Biochemist: The target is a carboxymuconolactone decarboxylase-like domain-containing protein from Pseudomonadota: MIDSLAGIAPDFARYLIEFPFGDIYSRPGLDLRSREIAVVAALTAMGNAAPQLKVHLQAALNVGVTREEIVEVIMQMAVYAGFPAALNGLTAAREVFAAQEEGMS

The starting binder is a nanobody: QVQLQESGGGLVQAGGSLRLSCAASGSTKNILFQTWYRQAPGKQREWVATMHLDERRGYASSVEGRFTLSRDNAKNTVYLQMNSLKPEDTAVYYCNLLLGGDNYWGQGTQVTVSS

Co-folded model of the target and the binder:
Amino acid sequence: MIDSLAGIAPDFARYLIEFPFGDIYSRPGLDLRSREIAVVAALTAMGNAAPQLKVHLQAALNVGVTREEIVEVIMQMAVYAGFPAALNGLTAAREVFAAQEEGMS
Amino acid sequence: QVQLQESGGGLVQAGGSLRLSCAASGSTKNILFQTWYRQAPGKQREWVATMHLDERRGYASSVEGRFTLSRDNAKNTVYLQMNSLKPEDTAVYYCNLLLGGDNYWGQGTQVTVSS
């Protein structure tokens, strides 16, 4: 993802890493697990950023959020963003879980 | 293109120690998370420990106090120091990198803890 931007928006690729992960995520007021849960919820509800949702589904797993917790968060978004957004989020989660098992086998 | 190589696994007696390494080849600036997972036979893959870009570390409760992450930026390598090993730590250990918005997996290294 970042390398694909180097030819057309190199400064934006740097900003994409530095501001969210260097500045915001490093703030002590919220732990990384809670931040990734919030991101999964937000991207599910927005419904128009499936590649970014998949990145953050893996990121949530990487900071100890369980598959069960991810499914619960996404299902909860049906209340606020409707069933289509939640169903698309569950599809993305299933794909990430499947890829995780295949990459490790 | 990034490739990962885990090393440092092996057979060790209970109470012993091992240090796992995860070495990344290729362009590795912008590592967001480096994560260790493990998988025992017949079980689901389990999160073990993660190092964030700002060097904050998280550990599963089953390993906290016994396992320690460290990083050598010059070698693009993250280490998992495993002390006070128990038979239940026996598993294949996998390294994951979240780098530049993409995930990379190693092939795994076997850790076997005998009683």

Where does it sit?

Structural biologist: On a mostly helical surface. CDR1 and CDR2 cover the target's I17, F21, Y25 and L32, CDR3 reaches its N-terminus, and several binder side chains converge on its N62. Numbering is sequential along each chain, not by an antibody scheme. All structures and outcomes here are predictions, with no measured affinities behind them.

Biochemist: Each variant edits the parent, the best design so far. What do T50→L and R56→L do in CDR2?

Structural biologist: The pair comes out behind in the prediction. In the parent, T50 hydrogen-bonds to the backbone of target N62, and R56 to that of target Y25. Leucine side chains can make neither bond, but the variant has no reliable pose, and the edits cannot be judged separately.

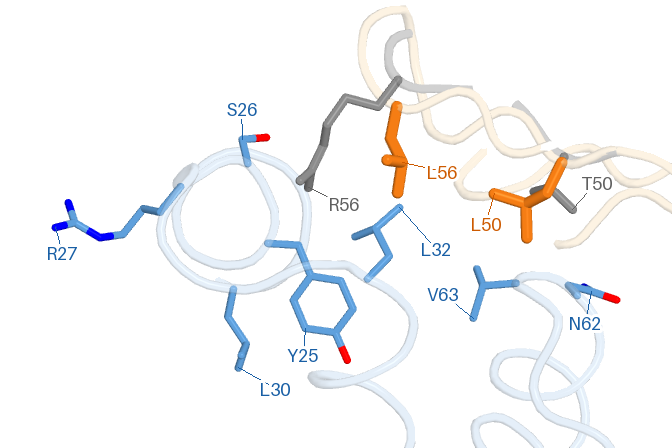
T50→L and R56→L overlaid on the parent's pose near target Y25, L32 and N62, with old side chains gray, new ones orange and target residues blue. The close-ups each come from a single predicted structure, whose polar contacts are dashed; the text follows the consensus of the predictions, so the two can differ.

Biochemist: What about T50→Y alone?

Structural biologist: It ranks lower, with no dependable placement. Tyrosine keeps a hydroxyl but carries it far out on a ring, so I infer that the spot beside target N62 suits a short polar side chain.

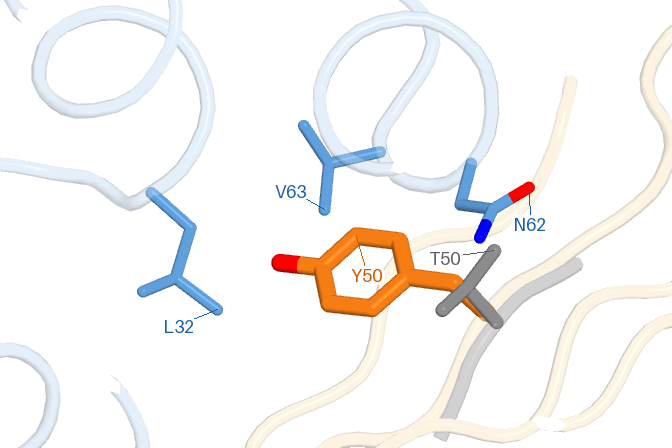
T50→Y with target L32, N62 and V63.

Biochemist: And N103→I in CDR3?

Structural biologist: It ranks about level, so the parent stays. Isoleucine rests against target Q58 as asparagine does. Binder Y37 gains a hydrogen bond to Q58, while some contacts with target M1 and M104 disappear.

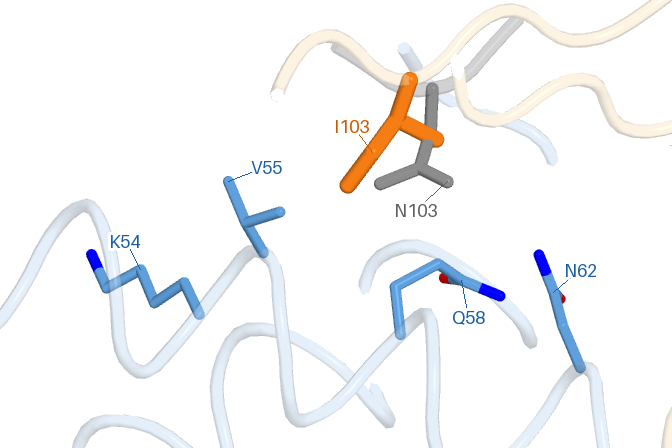
N103→I with target V55, Q58 and N62.

Biochemist: How do the binder's L32→V and F33→W fare together in CDR1?

Structural biologist: They are predicted to weaken binding. The parent's L32 touches target F21, and its F33 lies against A59, N62 and V63. Valine might fall short or tryptophan might crowd the helix, but the pose is too uncertain to tell.

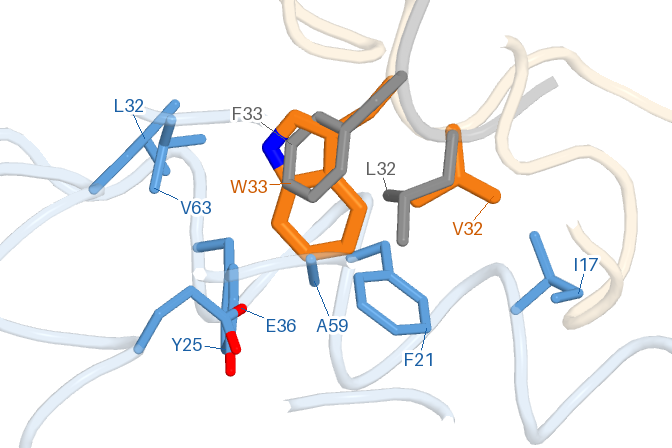
L32→V and F33→W with target F21, A59 and V63.

Biochemist: N30→F with T35→H?

Structural biologist: That variant is inferior by the score and has no trustworthy pose. In the parent, N30 meets target I17, and T35 hydrogen-bonds to the backbone of target N62. Either new ring could be hard to accommodate.

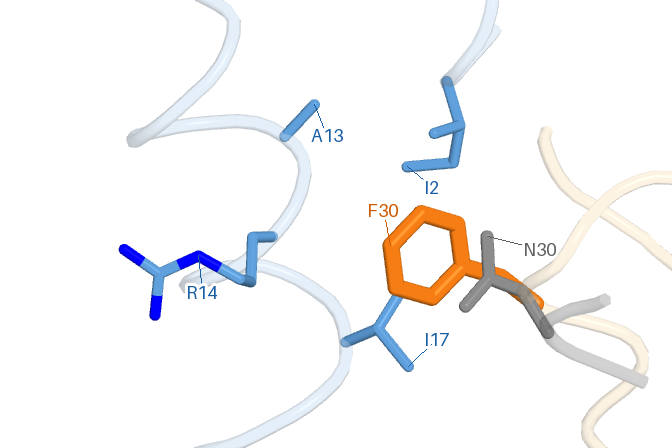
N30→F overlaid on the parent's pose near target I2 and I17.

Biochemist: What happens with F33→Y?

Structural biologist: It comes out ahead in the prediction and becomes the parent. The ring keeps its contacts with target A59, N62 and V63, and the added hydroxyl hydrogen-bonds to target E36. A carboxylate is a good acceptor, so the likely benefit is a new polar link with the packing preserved.

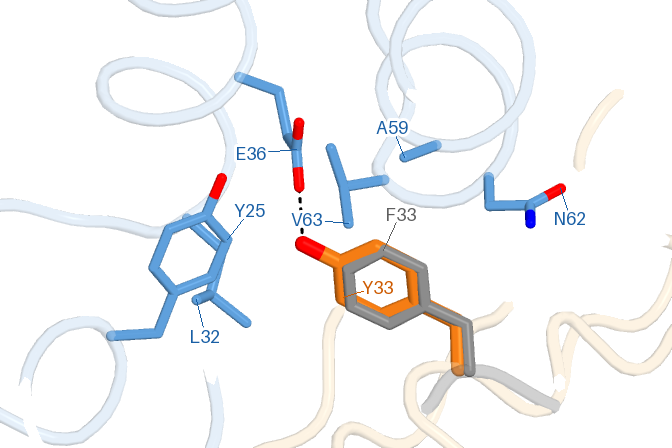
F33→Y with target E36, A59, N62 and V63.

Biochemist: And N96→G in CDR3?

Structural biologist: It ranks lower and is not placed with confidence. Glycine removes the amide that hydrogen-bonds to target N62 and makes the backbone more flexible. Either could account for the drop.

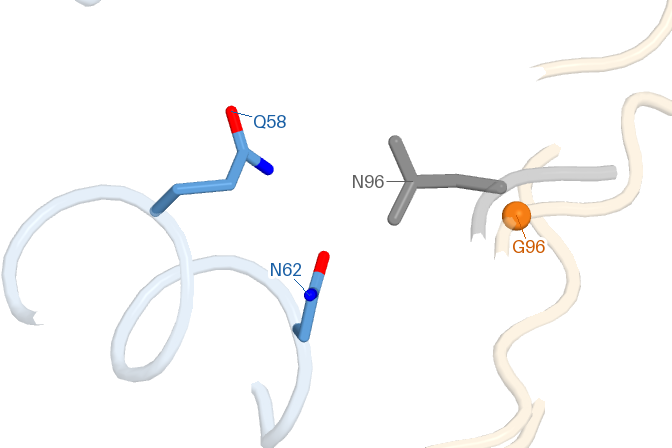
N96→G with target Q58 and N62.

Biochemist: What of T35→V with R56→W?

Structural biologist: The prediction puts them behind, without a settled pose. Valine has threonine's shape but no hydroxyl for target N62, and tryptophan replaces the flexible arginine that reaches the backbone of target Y25. Lost hydrogen bonds are a plausible cause, though neither edit is isolated.

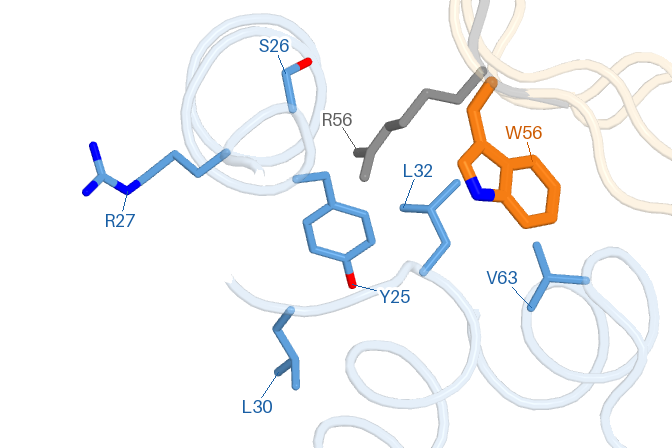
R56→W with target Y25, S26 and L32.

Biochemist: How about N96→Q with L99→R?

Structural biologist: Together they are predicted to strengthen binding, and both are carried forward. Q96 keeps the hydrogen bond to target N62. L99 has no steady partner, whereas R99 forms a salt bridge with target D3. Elsewhere, binder T35 and Q39 gain hydrogen bonds to target N62 and E101, while Y37 loses bonds to N62 and Q100. The salt bridge is suggestive, but this variant alone cannot apportion credit.

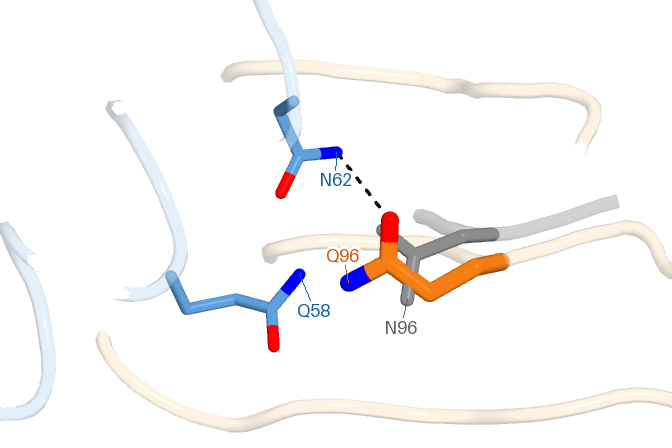
N96→Q with target Q58 and N62.

Biochemist: What does N103→A do?

Structural biologist: It is superior by the score and becomes the parent. In the design it replaces, N103 touches target Q58 and S105, with a backbone hydrogen bond to S105. Alanine keeps only Q58, while binder Q44 and D54 gain packing on target R67 and S26. The local contacts don't explain the gain. Since isoleucine is neutral in an earlier parent, small size may matter more than hydrophobicity.

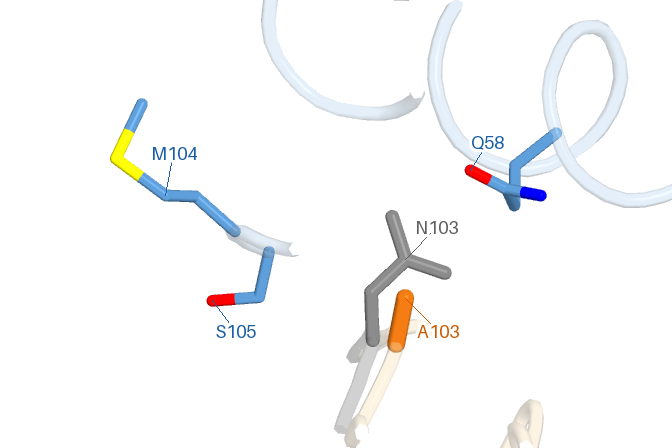
N103→A with target Q58, M104 and S105.

Biochemist: And the binder's L32→I?

Structural biologist: It ranks higher and is kept. Leucine touches target F21, while isoleucine reaches both F21 and I17, and binder L53 now rests on target G22. Branching nearer the backbone seems to fit this hydrophobic patch better at the same volume.

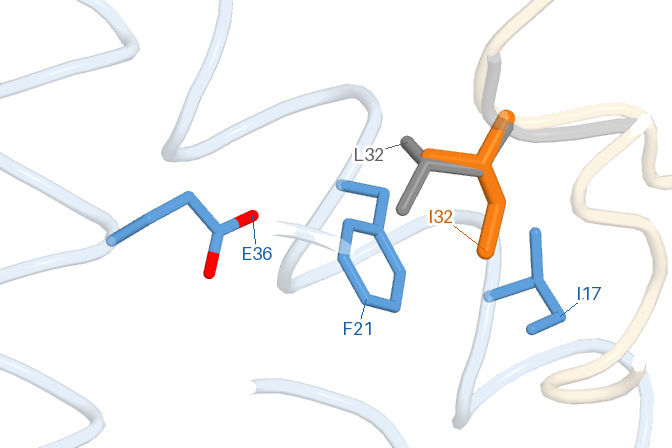
L32→I with target I17, F21 and E36.

Biochemist: What about the same swap in CDR3, L98→I?

Structural biologist: That comes out far behind in the prediction. L98 lies against target A59, and the variant has no reliable pose to compare. Isoleucine's branch may crowd this spot or disturb the loop. Equal size and hydrophobicity do not make two residues interchangeable.

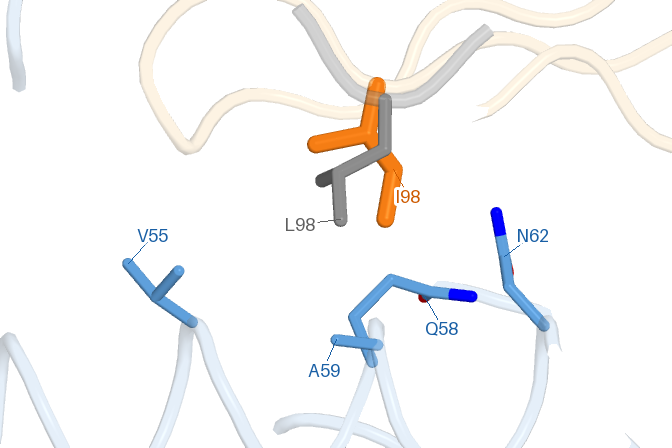
L98→I with target V55, Q58, A59 and N62.

Biochemist: T35→S?

Structural biologist: It is inferior by the score. Threonine hydrogen-bonds to target N62, whereas serine only grazes it. Binder Y37 picks up a bond to N62, but T50 loses contact with target V63. Threonine's methyl group may hold its hydroxyl in position. Needing both groups would also fit the valine and histidine variants, though those carry other edits.

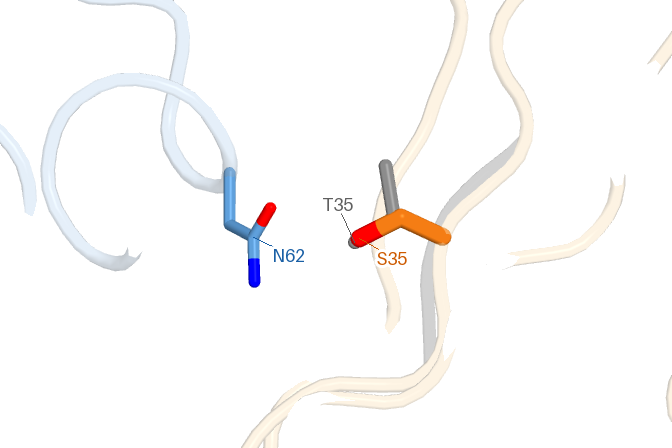
T35→S with target N62.

Biochemist: What if Q96→N restores the original residue?

Structural biologist: The ranking is essentially unchanged, and Q96 stays. Either amide hydrogen-bonds to target N62, with some reshuffling of framework contacts around Q100 and N62. This suggests that R99 supplies most of the gain from the earlier pair, and that position 96 accepts either amide, though not glycine.

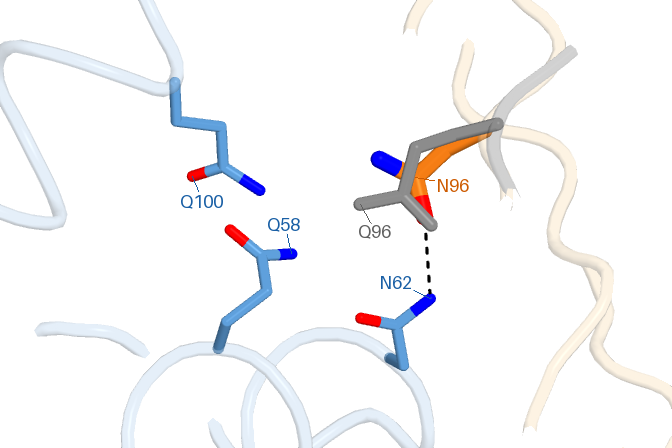
Q96→N with target Q58, N62 and Q100.

Biochemist: How do I32→T and Y33→H fare together?

Structural biologist: They are predicted to weaken binding sharply. T32 still touches target I17 and F21, but brings a hydroxyl to a nonpolar patch. H33 keeps A59 and N62 and adds F21, yet loses V63 and the hydrogen bond to E36. Binder H52 also loses its bond to the backbone of F21, and binder R56 comes near the like-charged target R35. Either edit could be responsible.

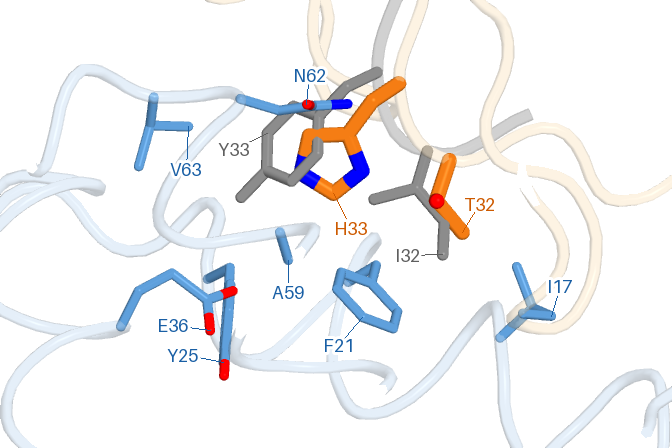
I32→T and Y33→H with target I17, F21, E36 and V63.

Biochemist: And I32→Y?

Structural biologist: It ranks far lower. Tyrosine touches the same target residues, I17 and F21, and binder L53 loses its contact with G22. That hardly explains so large a drop, though the ring may be too bulky for a close fit.

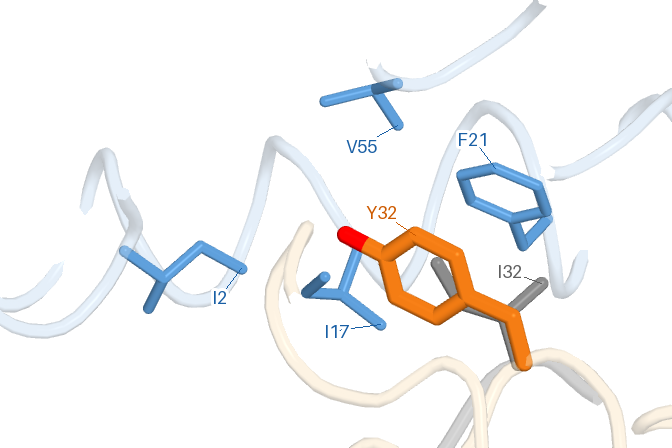
I32→Y with target I2, I17, F21 and V55.

Biochemist: What does G100→L do in CDR3?

Structural biologist: It comes out behind in the prediction. Leucine adds packing on target M1, I2, L16, I17 and F21, but the backbone hydrogen bond to I2 is gone, as is binder D102's bond to the backbone of M1. Glycine probably permits a loop shape that pairs with the N-terminus, and the extra hydrophobic contact does not compensate.

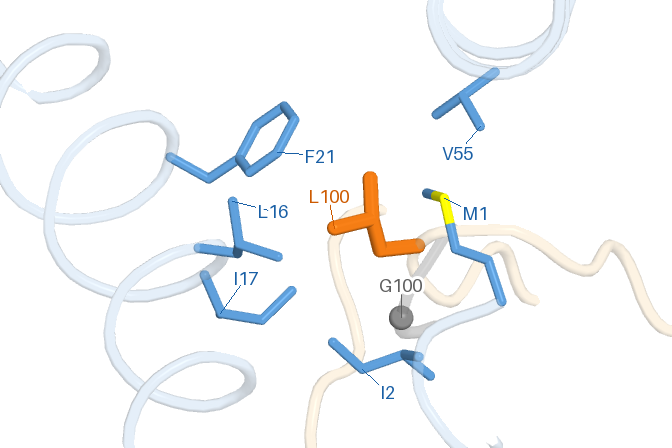
G100→L with target M1, I2, L16, I17 and F21.

Biochemist: Which design is best overall?

Structural biologist: The one carrying L32→I, F33→Y, N96→Q, L99→R and N103→A. It ranks far above the start, with a confidently predicted interface.

Its sequence is: QVQLQESGGGLVQAGGSLRLSCAASGSTKNIIYQTWYRQAPGKQREWVATMHLDERRGYASSVEGRFTLSRDNAKNTVYLQMNSLKPEDTAVYYCQLLRGGDAYWGQGTQVTVSS

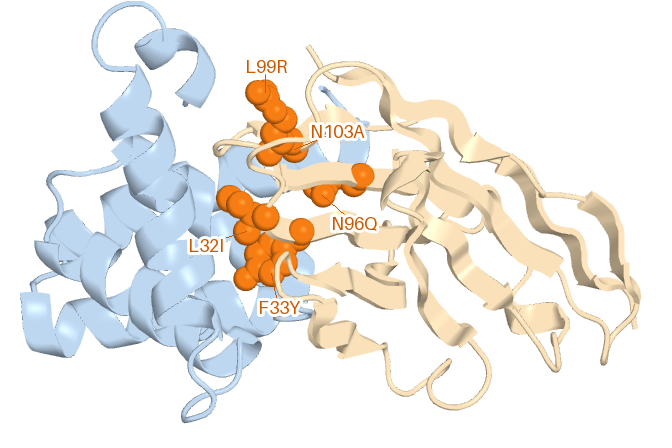
The final complex, with the target pale blue, the binder pale orange and side chains that differ from the start as orange spheres.

Biochemist: So what does this target want from a binder?

Structural biologist: The predictions favor short polar side chains around target N62: threonine at binder positions 35 and 50, and an amide at 96. Beside them, they favor Y33 reaching target E36 and L98 against A59. The target's I17 and F21 suit a mid-sized aliphatic residue at binder position 32, with isoleucine the best of those tried.

At the target's N-terminus, the predictions favor R99 opposite D3 and G100 for backbone pairing with I2. Near target Q58, they prefer a small residue, A103. Binder R56 keeps its bond to the backbone of Y25, though it is never edited alone.

They disfavor stripping or enlarging the polar groups around N62, tyrosine at binder position 32, isoleucine at 98, and trading backbone hydrogen bonds for hydrophobic bulk at 100.